Designing a minibinder against a DUF2695 protein

The target is a DUF2695 domain-containing protein from Acidobacteriaceae, or possibly one domain of it.

Target sequence: MAKDFDFDQFVEDIAPDVMAVLERQNFFSQLETEIYPTGKMEESRCIHDFSVSLRLLTNLGHDKDAQEDVLSVLRSKGGFCDCEAVLNAAPESEVRKAYWMAEHAKLQIKSS

Starting binder, 63 residues: KKKKKFFYNLGFFSYLALARKMIAYLLYSENGEEYVRRYYEELVDEGYSPSFLKYFRKYFLPQ

The predicted pose of the binder on its target:
């Protein structure tokens, strides 16, 4: 039983609870503002780690154990750094929406 | 104990830390299964959320 502990499934099971707290605290909105201050995906301030995420989580009152839960959930959603947390893990992202809207516009012009 | 209750009751999560503690009891303590069950009963008495209690049962208690 304990030797067969499915870490990945456990993280997926707790993810809704973790995400609900982060949404109530506006974590992803604050992270996006810091990582993408111009709103353009190509102008990321990410240094390929979780440094901004961890600072925000600390400021929101999460201790190291809670931060480990958050990072595990972010990774399970494809977020392995601050920019991926915004682009892949956030339920909504203005920079992600803007990127896809621009891509759709290019495809319509190109296909005509 | 109060710090643990505080974290759970404020919506903070210590799920992985708790999981490691329960697994350590189950793997390395002779009375681990009884200890984990008593721990669960304390969580119920202290009013932890139904979703957290469900995950605790799923992963650490016999079905």
């Amino acid at each position: 039983m304990a030797k067969d502990f499915d870490f990945d499934q456990f993280v997926e099971d707790i993810a809704p609870d973790v995400m609900a707290v982060l949404e109530r605290q506006n974590f992803f909105s604050q992270l996006e503002t810091e990582i993408y201050p111009t709103g353009k995906m190509e102008e990321s301030r990410c240094i390929h780690d979780f440094s901004v995420s961890l600072r925000l989580l600390t400021n929101l009152g999460h201790d190291k154990d809670a931060q480990e839960d958050v990072l595990s959930v972010l990774r399970s959603k494809g977020g392995f750094c601050d920019c991926e947390a915004v682009l892949n893990a956030a339920p909504e992202s203005e920079v992600r929406k803007a990127y896809w809207m621009a891509e759709h516009a290019k495809l319509q012009i190109k296909s005509s | 104990k109060k710090k643990k209750k505080f974290f759970y009751n404020l919506g903070f999560f210590s799920y992985l830390a708790l999981a490691r503690k329960m697994i350590a009891y189950l793997l390395y303590s002779e009375n681990g299964e009884e200890y984990v069950r008593r721990y669960y009963e304390e969580l119920v008495d202290e009013g932890y959320s139904p979703s957290f209690l469900k995950y605790f049962r799923k992963y650490f208690l016999p079905q």

The site has two parts. One runs from the target's M1 to R24, where hydrophobic F5, F7, F10, I14, V18 and V21 sit near acidic D13 and D17. The other spans the target's G61 to S72 and is rich in aspartate and glutamate.

All structures here are computed, and every outcome comes from comparing modelled interfaces rather than from measurement. Each mutant is made from the best design so far and judged against it, and its substitutions carry forward only where stated.

What do F12K and L16I do together? The binder's loop residue F12 rests on target G61 and H62, while L16, in helix 1, touches target F7, F10 and D69.

Prediction: The modelled interaction gets stronger, and both substitutions are kept. K12 has no steady contact. I16 trades target F10 for E68 and preserves the backbone hydrogen bond to D69. The phenylalanine at 12 seems dispensable, though neither change can be credited alone.

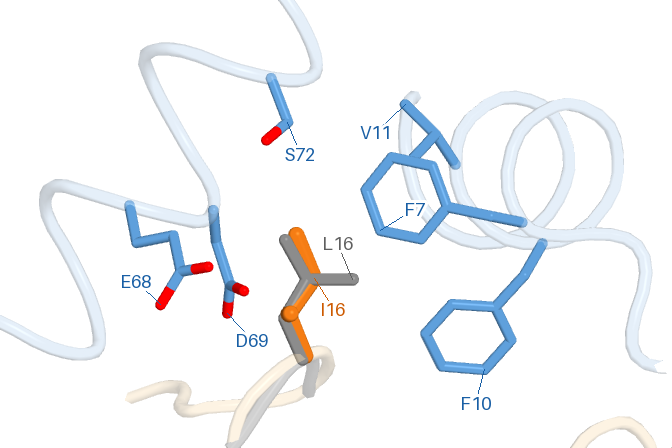
L16I near target F7, E68 and D69, with the old side chain gray, the new one orange and target residues blue. Each close-up shows one of several predicted models, with close polar atoms joined by dashes; some don't hold up in repeat predictions, and the text doesn't count them.

How does the binder respond to Y15F with I23S? Both lie in helix 1, Y15 against target F10, I14, D17, V18 and D69, and I23 against target A2 and F5.

Prediction: The modelled interaction becomes much weaker, with no reliable pose. Losing either the tyrosine hydroxyl or the isoleucine's hydrophobic bulk could be responsible.

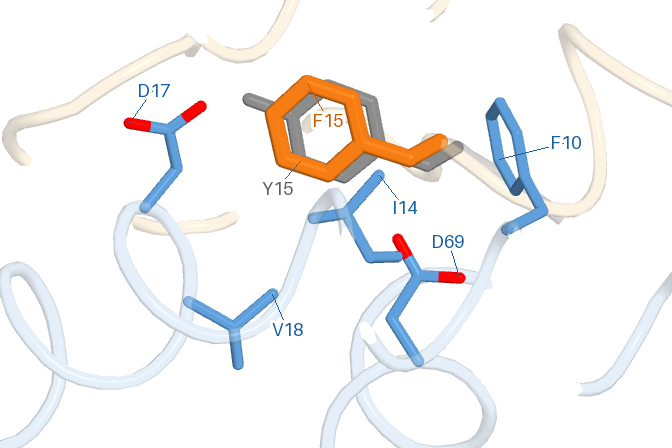
Y15F with target F10, I14, D17, V18 and D69.

What about F60L with L61A? The binder's F60, in helix 3, lies on target F5 and F10, and its loop neighbor L61 has no steady target contact.

Prediction: This pair greatly weakens the modelled interaction, and the binder cannot be placed confidently. The smaller side chains may cover the target's rings poorly or loosen the binder's fold.

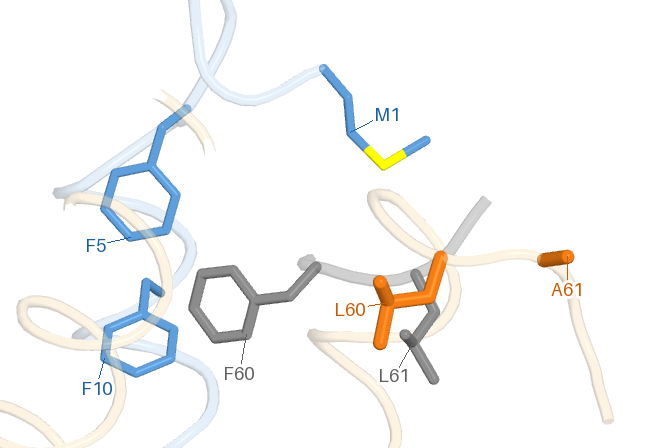
F60L and L61A laid onto the earlier design's pose, beside target M1, F5 and F10.

What happens with L10N, at a binder loop position with no steady target contact?

Prediction: The modelled interaction gets weaker. N10 finds no lasting partner either, and the binder's distant F60 loses target F10, so the effect is probably indirect.

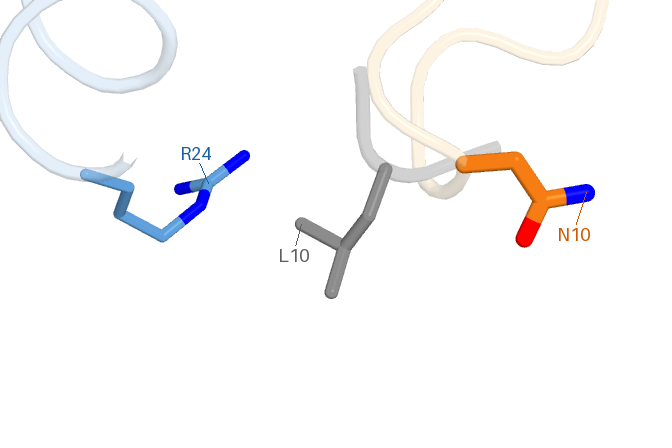
L10N near target R24.

What does Y55I do in helix 3, where the tyrosine lies against target D13?

Prediction: A much stronger modelled interaction results, and Y55I is kept. I55 reaches target F10 and I14 as well as D13. A compact aliphatic side chain probably fits this hydrophobic patch better than a large ring with a polar tip.

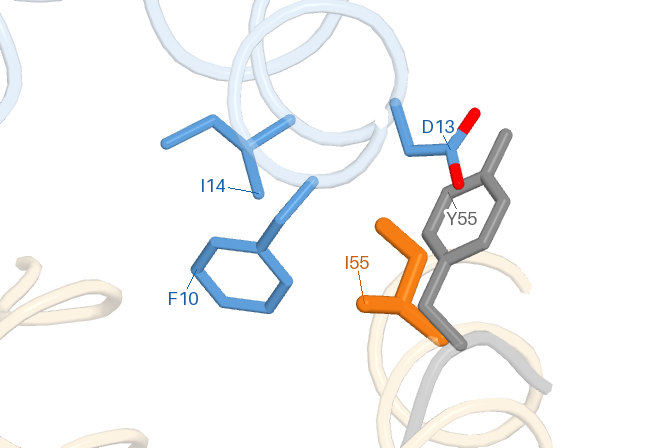
Y55I with target F10, D13 and I14.

What follows from N9Q with I55L? The binder's loop residue N9 has no steady contact, and I55 touches target F10, D13 and I14.

Prediction: The modelled interaction is about the same. Q9 remains unengaged, L55 holds target F10 and D13 but not I14, and the binder's S51 loses its hydrogen bond to target D17. Position 55 appears to accept either aliphatic shape.

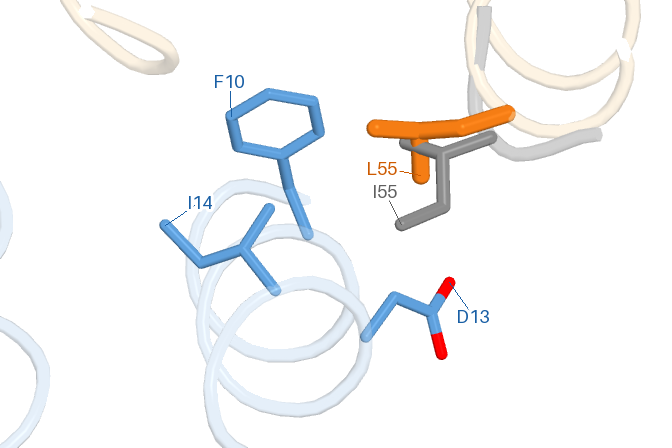
I55L with target F10, D13 and I14.

And S14G? This loop serine touches target D65, and its backbone hydrogen-bonds to target D69.

Prediction: Little changes in the modelled interaction. G14 gives up D65 but retains the backbone bond, which needs no side chain and may explain the tolerance.

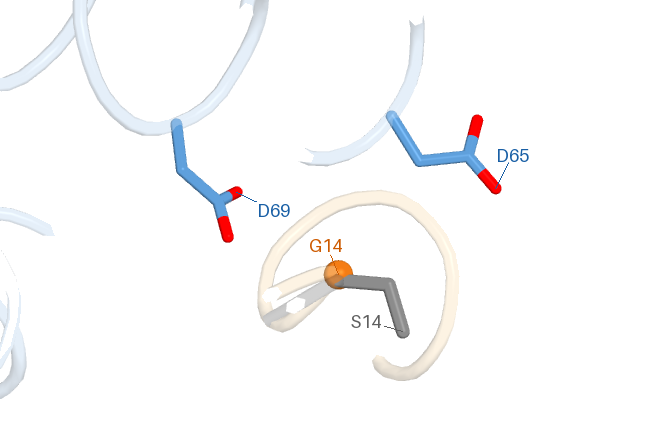
S14G with target D65 and D69.

What is the effect of F13E, where the binder's loop phenylalanine sits among target V18, V21, H62, A66, D69 and V70?

Prediction: The modelled interaction gets far weaker. E13 makes no steady contact, although the binder's Y8 now reaches target V21. A carboxylate is probably ill suited to a largely hydrophobic surface bordered by an aspartate.

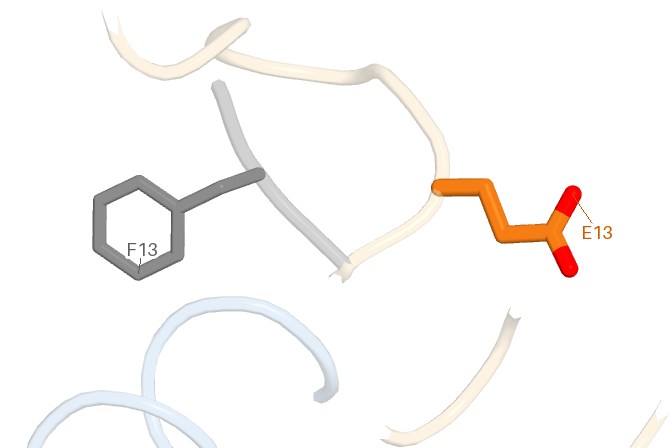
F13E, with the old binder laid onto the new pose and no target residue close enough to draw.

What does Y59F do? In helix 3, Y59 lies on target F5, F10 and D13, and hydrogen-bonds to D13 and the backbone of Q9 and F10.

Prediction: The modelled interaction holds roughly steady. F59 loses the hydrogen bonds but lies against target F5, Q9, F10 and D13, suggesting that the ring suffices in this design.

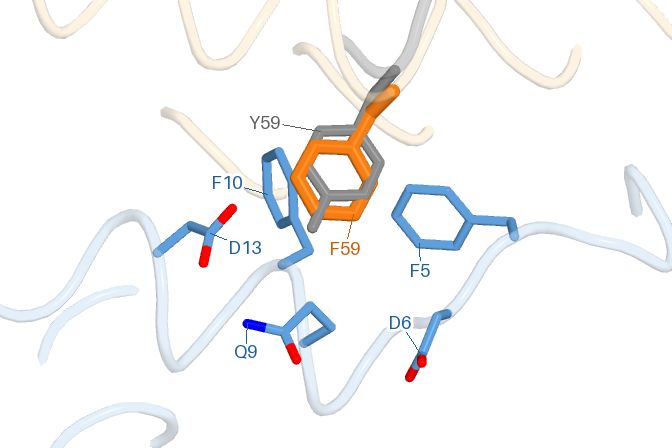
Y59F with target F5, Q9, F10 and D13.

How does L10N fare alongside F52V? The binder's L10 has no steady contact, and F52, in helix 3, only grazes target D17.

Prediction: Together they strengthen the modelled interaction, and both are kept. N10 brushes target R24 and G61, and V52 still just grazes D17. The larger changes lie elsewhere: binder Y8 settles on target D17 and V21, binder G11 forms a backbone-to-backbone hydrogen bond with target D63, and binder Y15 loses packing on target V18 and D69. Since L10N alone was unfavorable, the gain may come from F52V or from the pair reseating the loop.

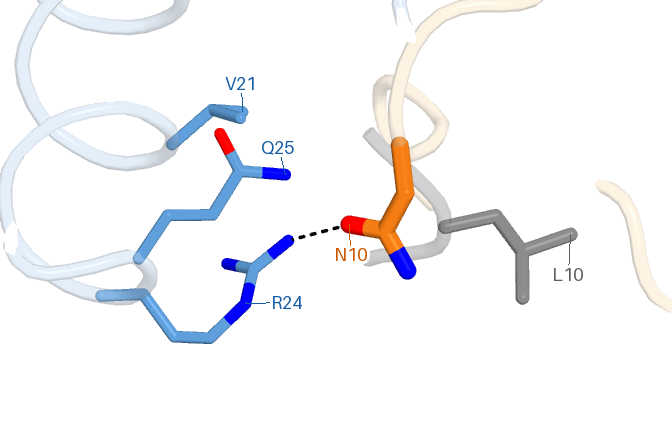
L10N near target V21, R24 and Q25.

What comes of G11I with F13Y? In the binder's loop, G11 makes that backbone bond to target D63, while F13 now only skims target A66 and D69.

Prediction: The modelled interaction weakens sharply. I11 touches target G61 and H62 instead of bonding to D63, and Y13 meets target V21, while binder Y8 loses target D17 and V21. Added bulk at either position may disturb the loop.

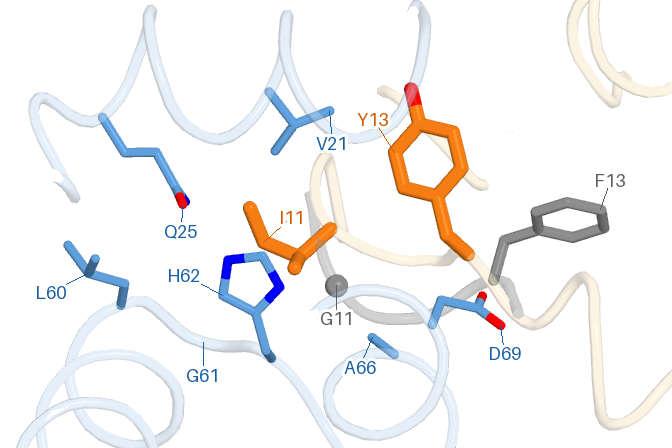
G11I and F13Y with target V21, G61, H62, A66 and D69.

What about I16K with A17Q in helix 1? I16 touches target F7, E68 and D69, and A17 touches target D65.

Prediction: The result is a much weaker modelled interaction. K16 gains a hydrogen bond to target S72 but loses E68, and Q17 stays on D65. Binder A19 slips off target F5. The lysine forms no salt bridge despite its acidic neighbors, and either longer side chain might displace the helix.

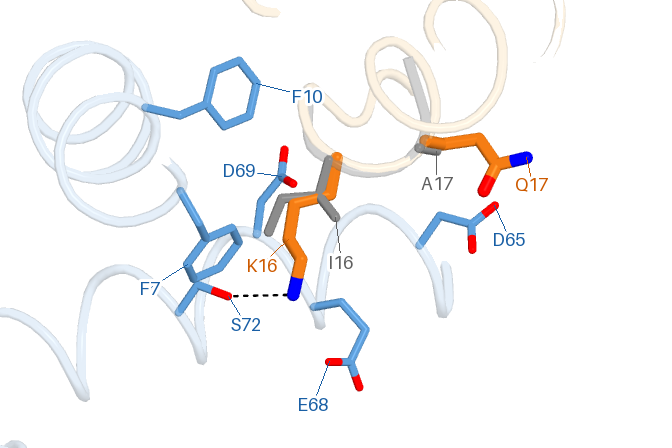
I16K and A17Q with target F7, D65, E68, D69 and S72.

How does I16F alone compare, replacing the same isoleucine on target F7, E68 and D69?

Prediction: Here the modelled interaction is far weaker. F16 adds target F10, V11 and S72, and binder R20 gains a salt bridge to target D65, while binder Y8 loses target D17. The extra contacts do not explain the decline, though the ring may be too bulky to seat well.

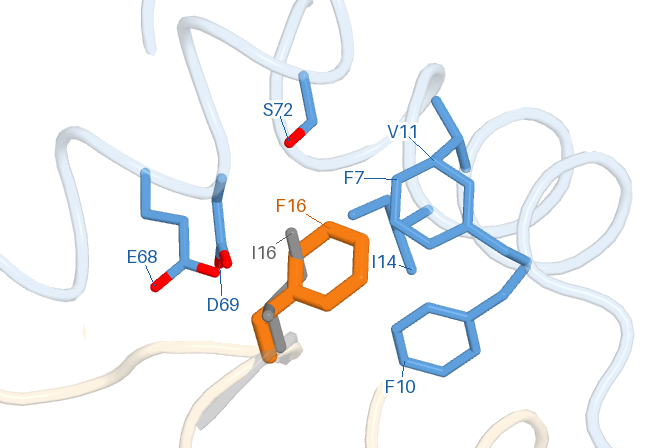
I16F with target F7, F10, V11, E68, D69 and S72.

What do L26M and F60L do together? The binder's L26, in helix 1, rests on target A2, and F60 on target F5 and F10.

Prediction: The modelled interaction loses much of its strength. M26 and L60 only brush target A2 and F5, respectively, and the binder's G11 loses its bond to target D63. Both mutants containing F60L fare badly, which suggests a role for the ring without isolating it.

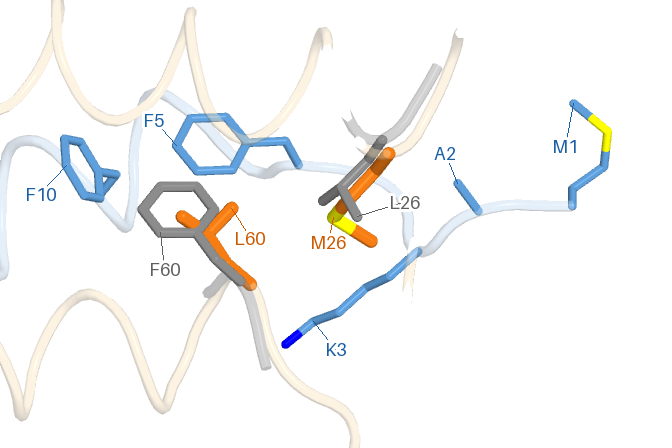
F60L and L26M with target M1, A2, F5 and F10.

And L26M with Y59F? L26 touches target A2, and Y59 packs and hydrogen-bonds around target F10 and D13.

Prediction: These leave the modelled interaction much weaker. M26 keeps A2, and F59 packs without hydrogen bonds. In the binder's loop, Y8 leaves target V21 as F13 moves onto it, and G11 loses target D63. Y59F was neutral earlier, so either L26M is costly or the hydroxyl matters more in this design.

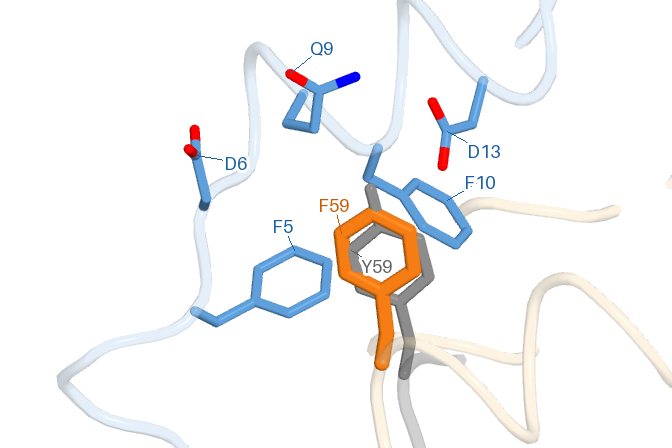
Y59F with target F5, Q9, F10 and D13.

What if Y59F is paired with I16L? Y59 has the same contacts around target F10 and D13, and I16 touches target F7, E68 and D69.

Prediction: Again the modelled interaction gets far weaker. L16 adds target F10, and F59 lacks the hydrogen bonds. Binder F13 takes over target V21 from Y8, and binder G11 loses target D63. The recurring loop shift may underlie the loss, but neither substitution is isolated here.

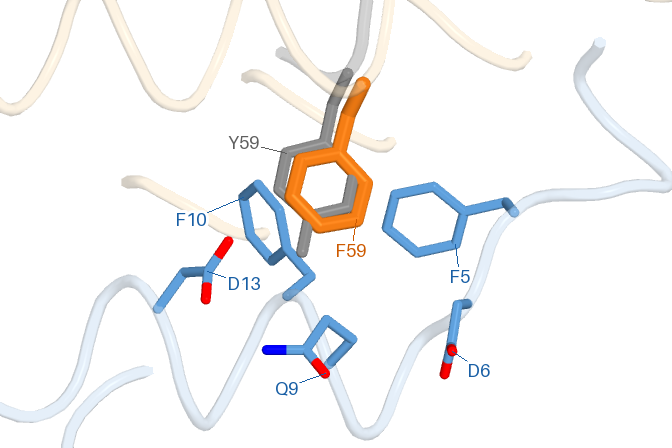
Y59F beside target F5, D6, Q9, F10 and D13.

What does Y8F do? This loop tyrosine lies on target D17, V18 and V21 and hydrogen-bonds to target D69.

Prediction: Removing the hydroxyl greatly weakens the modelled interaction. F8 has no steady contact, and the binder's G11 and S14 lose hydrogen bonds to target D63, D65 and D69. The hydroxyl probably anchors the ring, and with it the loop.

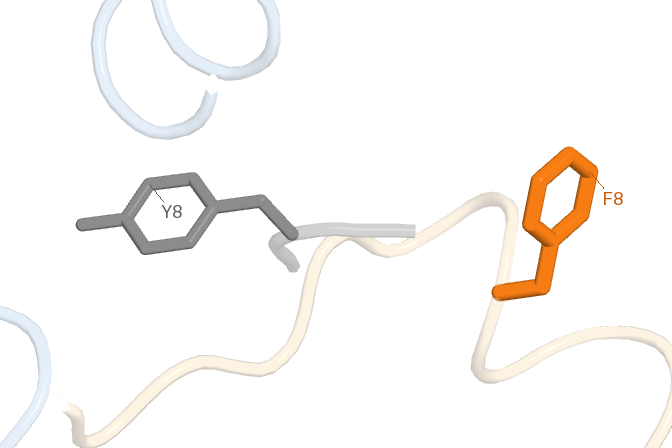
Y8F, with the old binder laid onto the new pose and no target residue near enough to show.

What about Y59M, replacing the tyrosine that packs on target F5, F10 and D13 and hydrogen-bonds there?

Prediction: The modelled interaction is much weaker, and no dependable pose emerges. Flexible methionine probably cannot replace a flat ring against the target's phenylalanines.

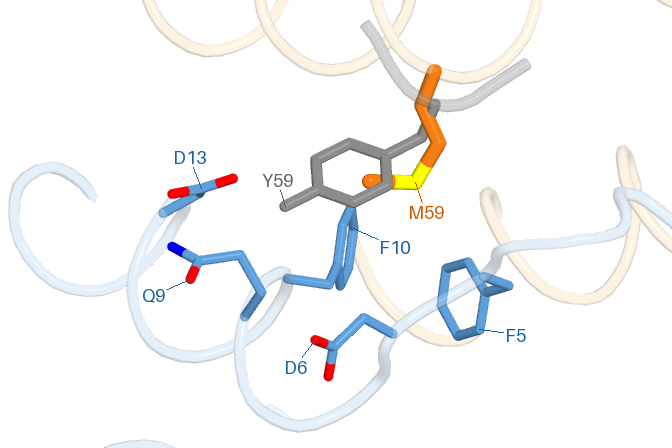
Y59M with target F5, Q9, F10 and D13.

The best design overall carries F12K, L16I, Y55I, L10N and F52V. Its modelled interaction is much stronger than the starting binder's, and its interface is predicted with confidence.

Final sequence: KKKKKFFYNNGKFSYIALARKMIAYLLYSENGEEYVRRYYEELVDEGYSPSVLKIFRKYFLPQ

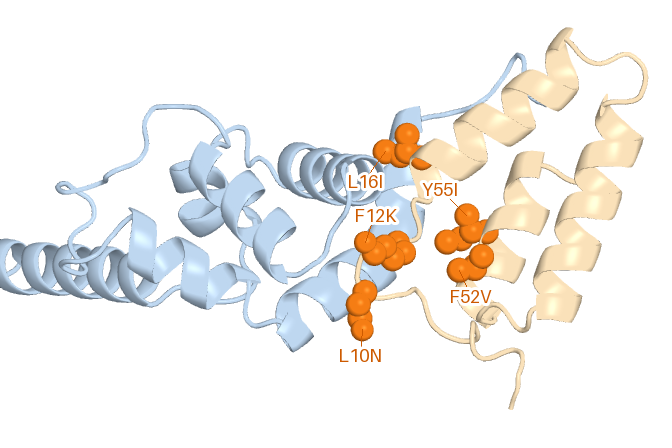
The whole final complex, with the target pale blue, the binder pale orange and side chains that differ from the start as orange spheres.

What does this target want from a binder? The predictions favor hydrophobic cover for target F5, F10 and I14: an aliphatic residue at binder position 55 and an aromatic one at 59, most safely tyrosine. Binder Y15, I23 and F60 also seem worth keeping, though they were changed only in pairs.

At the acidic stretch, the predictions favor precise hydrogen bonding. The hydroxyl of binder Y8 and the backbones of Y15 and I16 meet target D69, and the backbone of binder G11 meets target D63. Isoleucine suits binder position 16.

The predictions argue against glutamate at binder position 13, phenylalanine at 8 or 16, and methionine at 59. More contacts do not always help, and a substitution's predicted effect can depend on what accompanies it.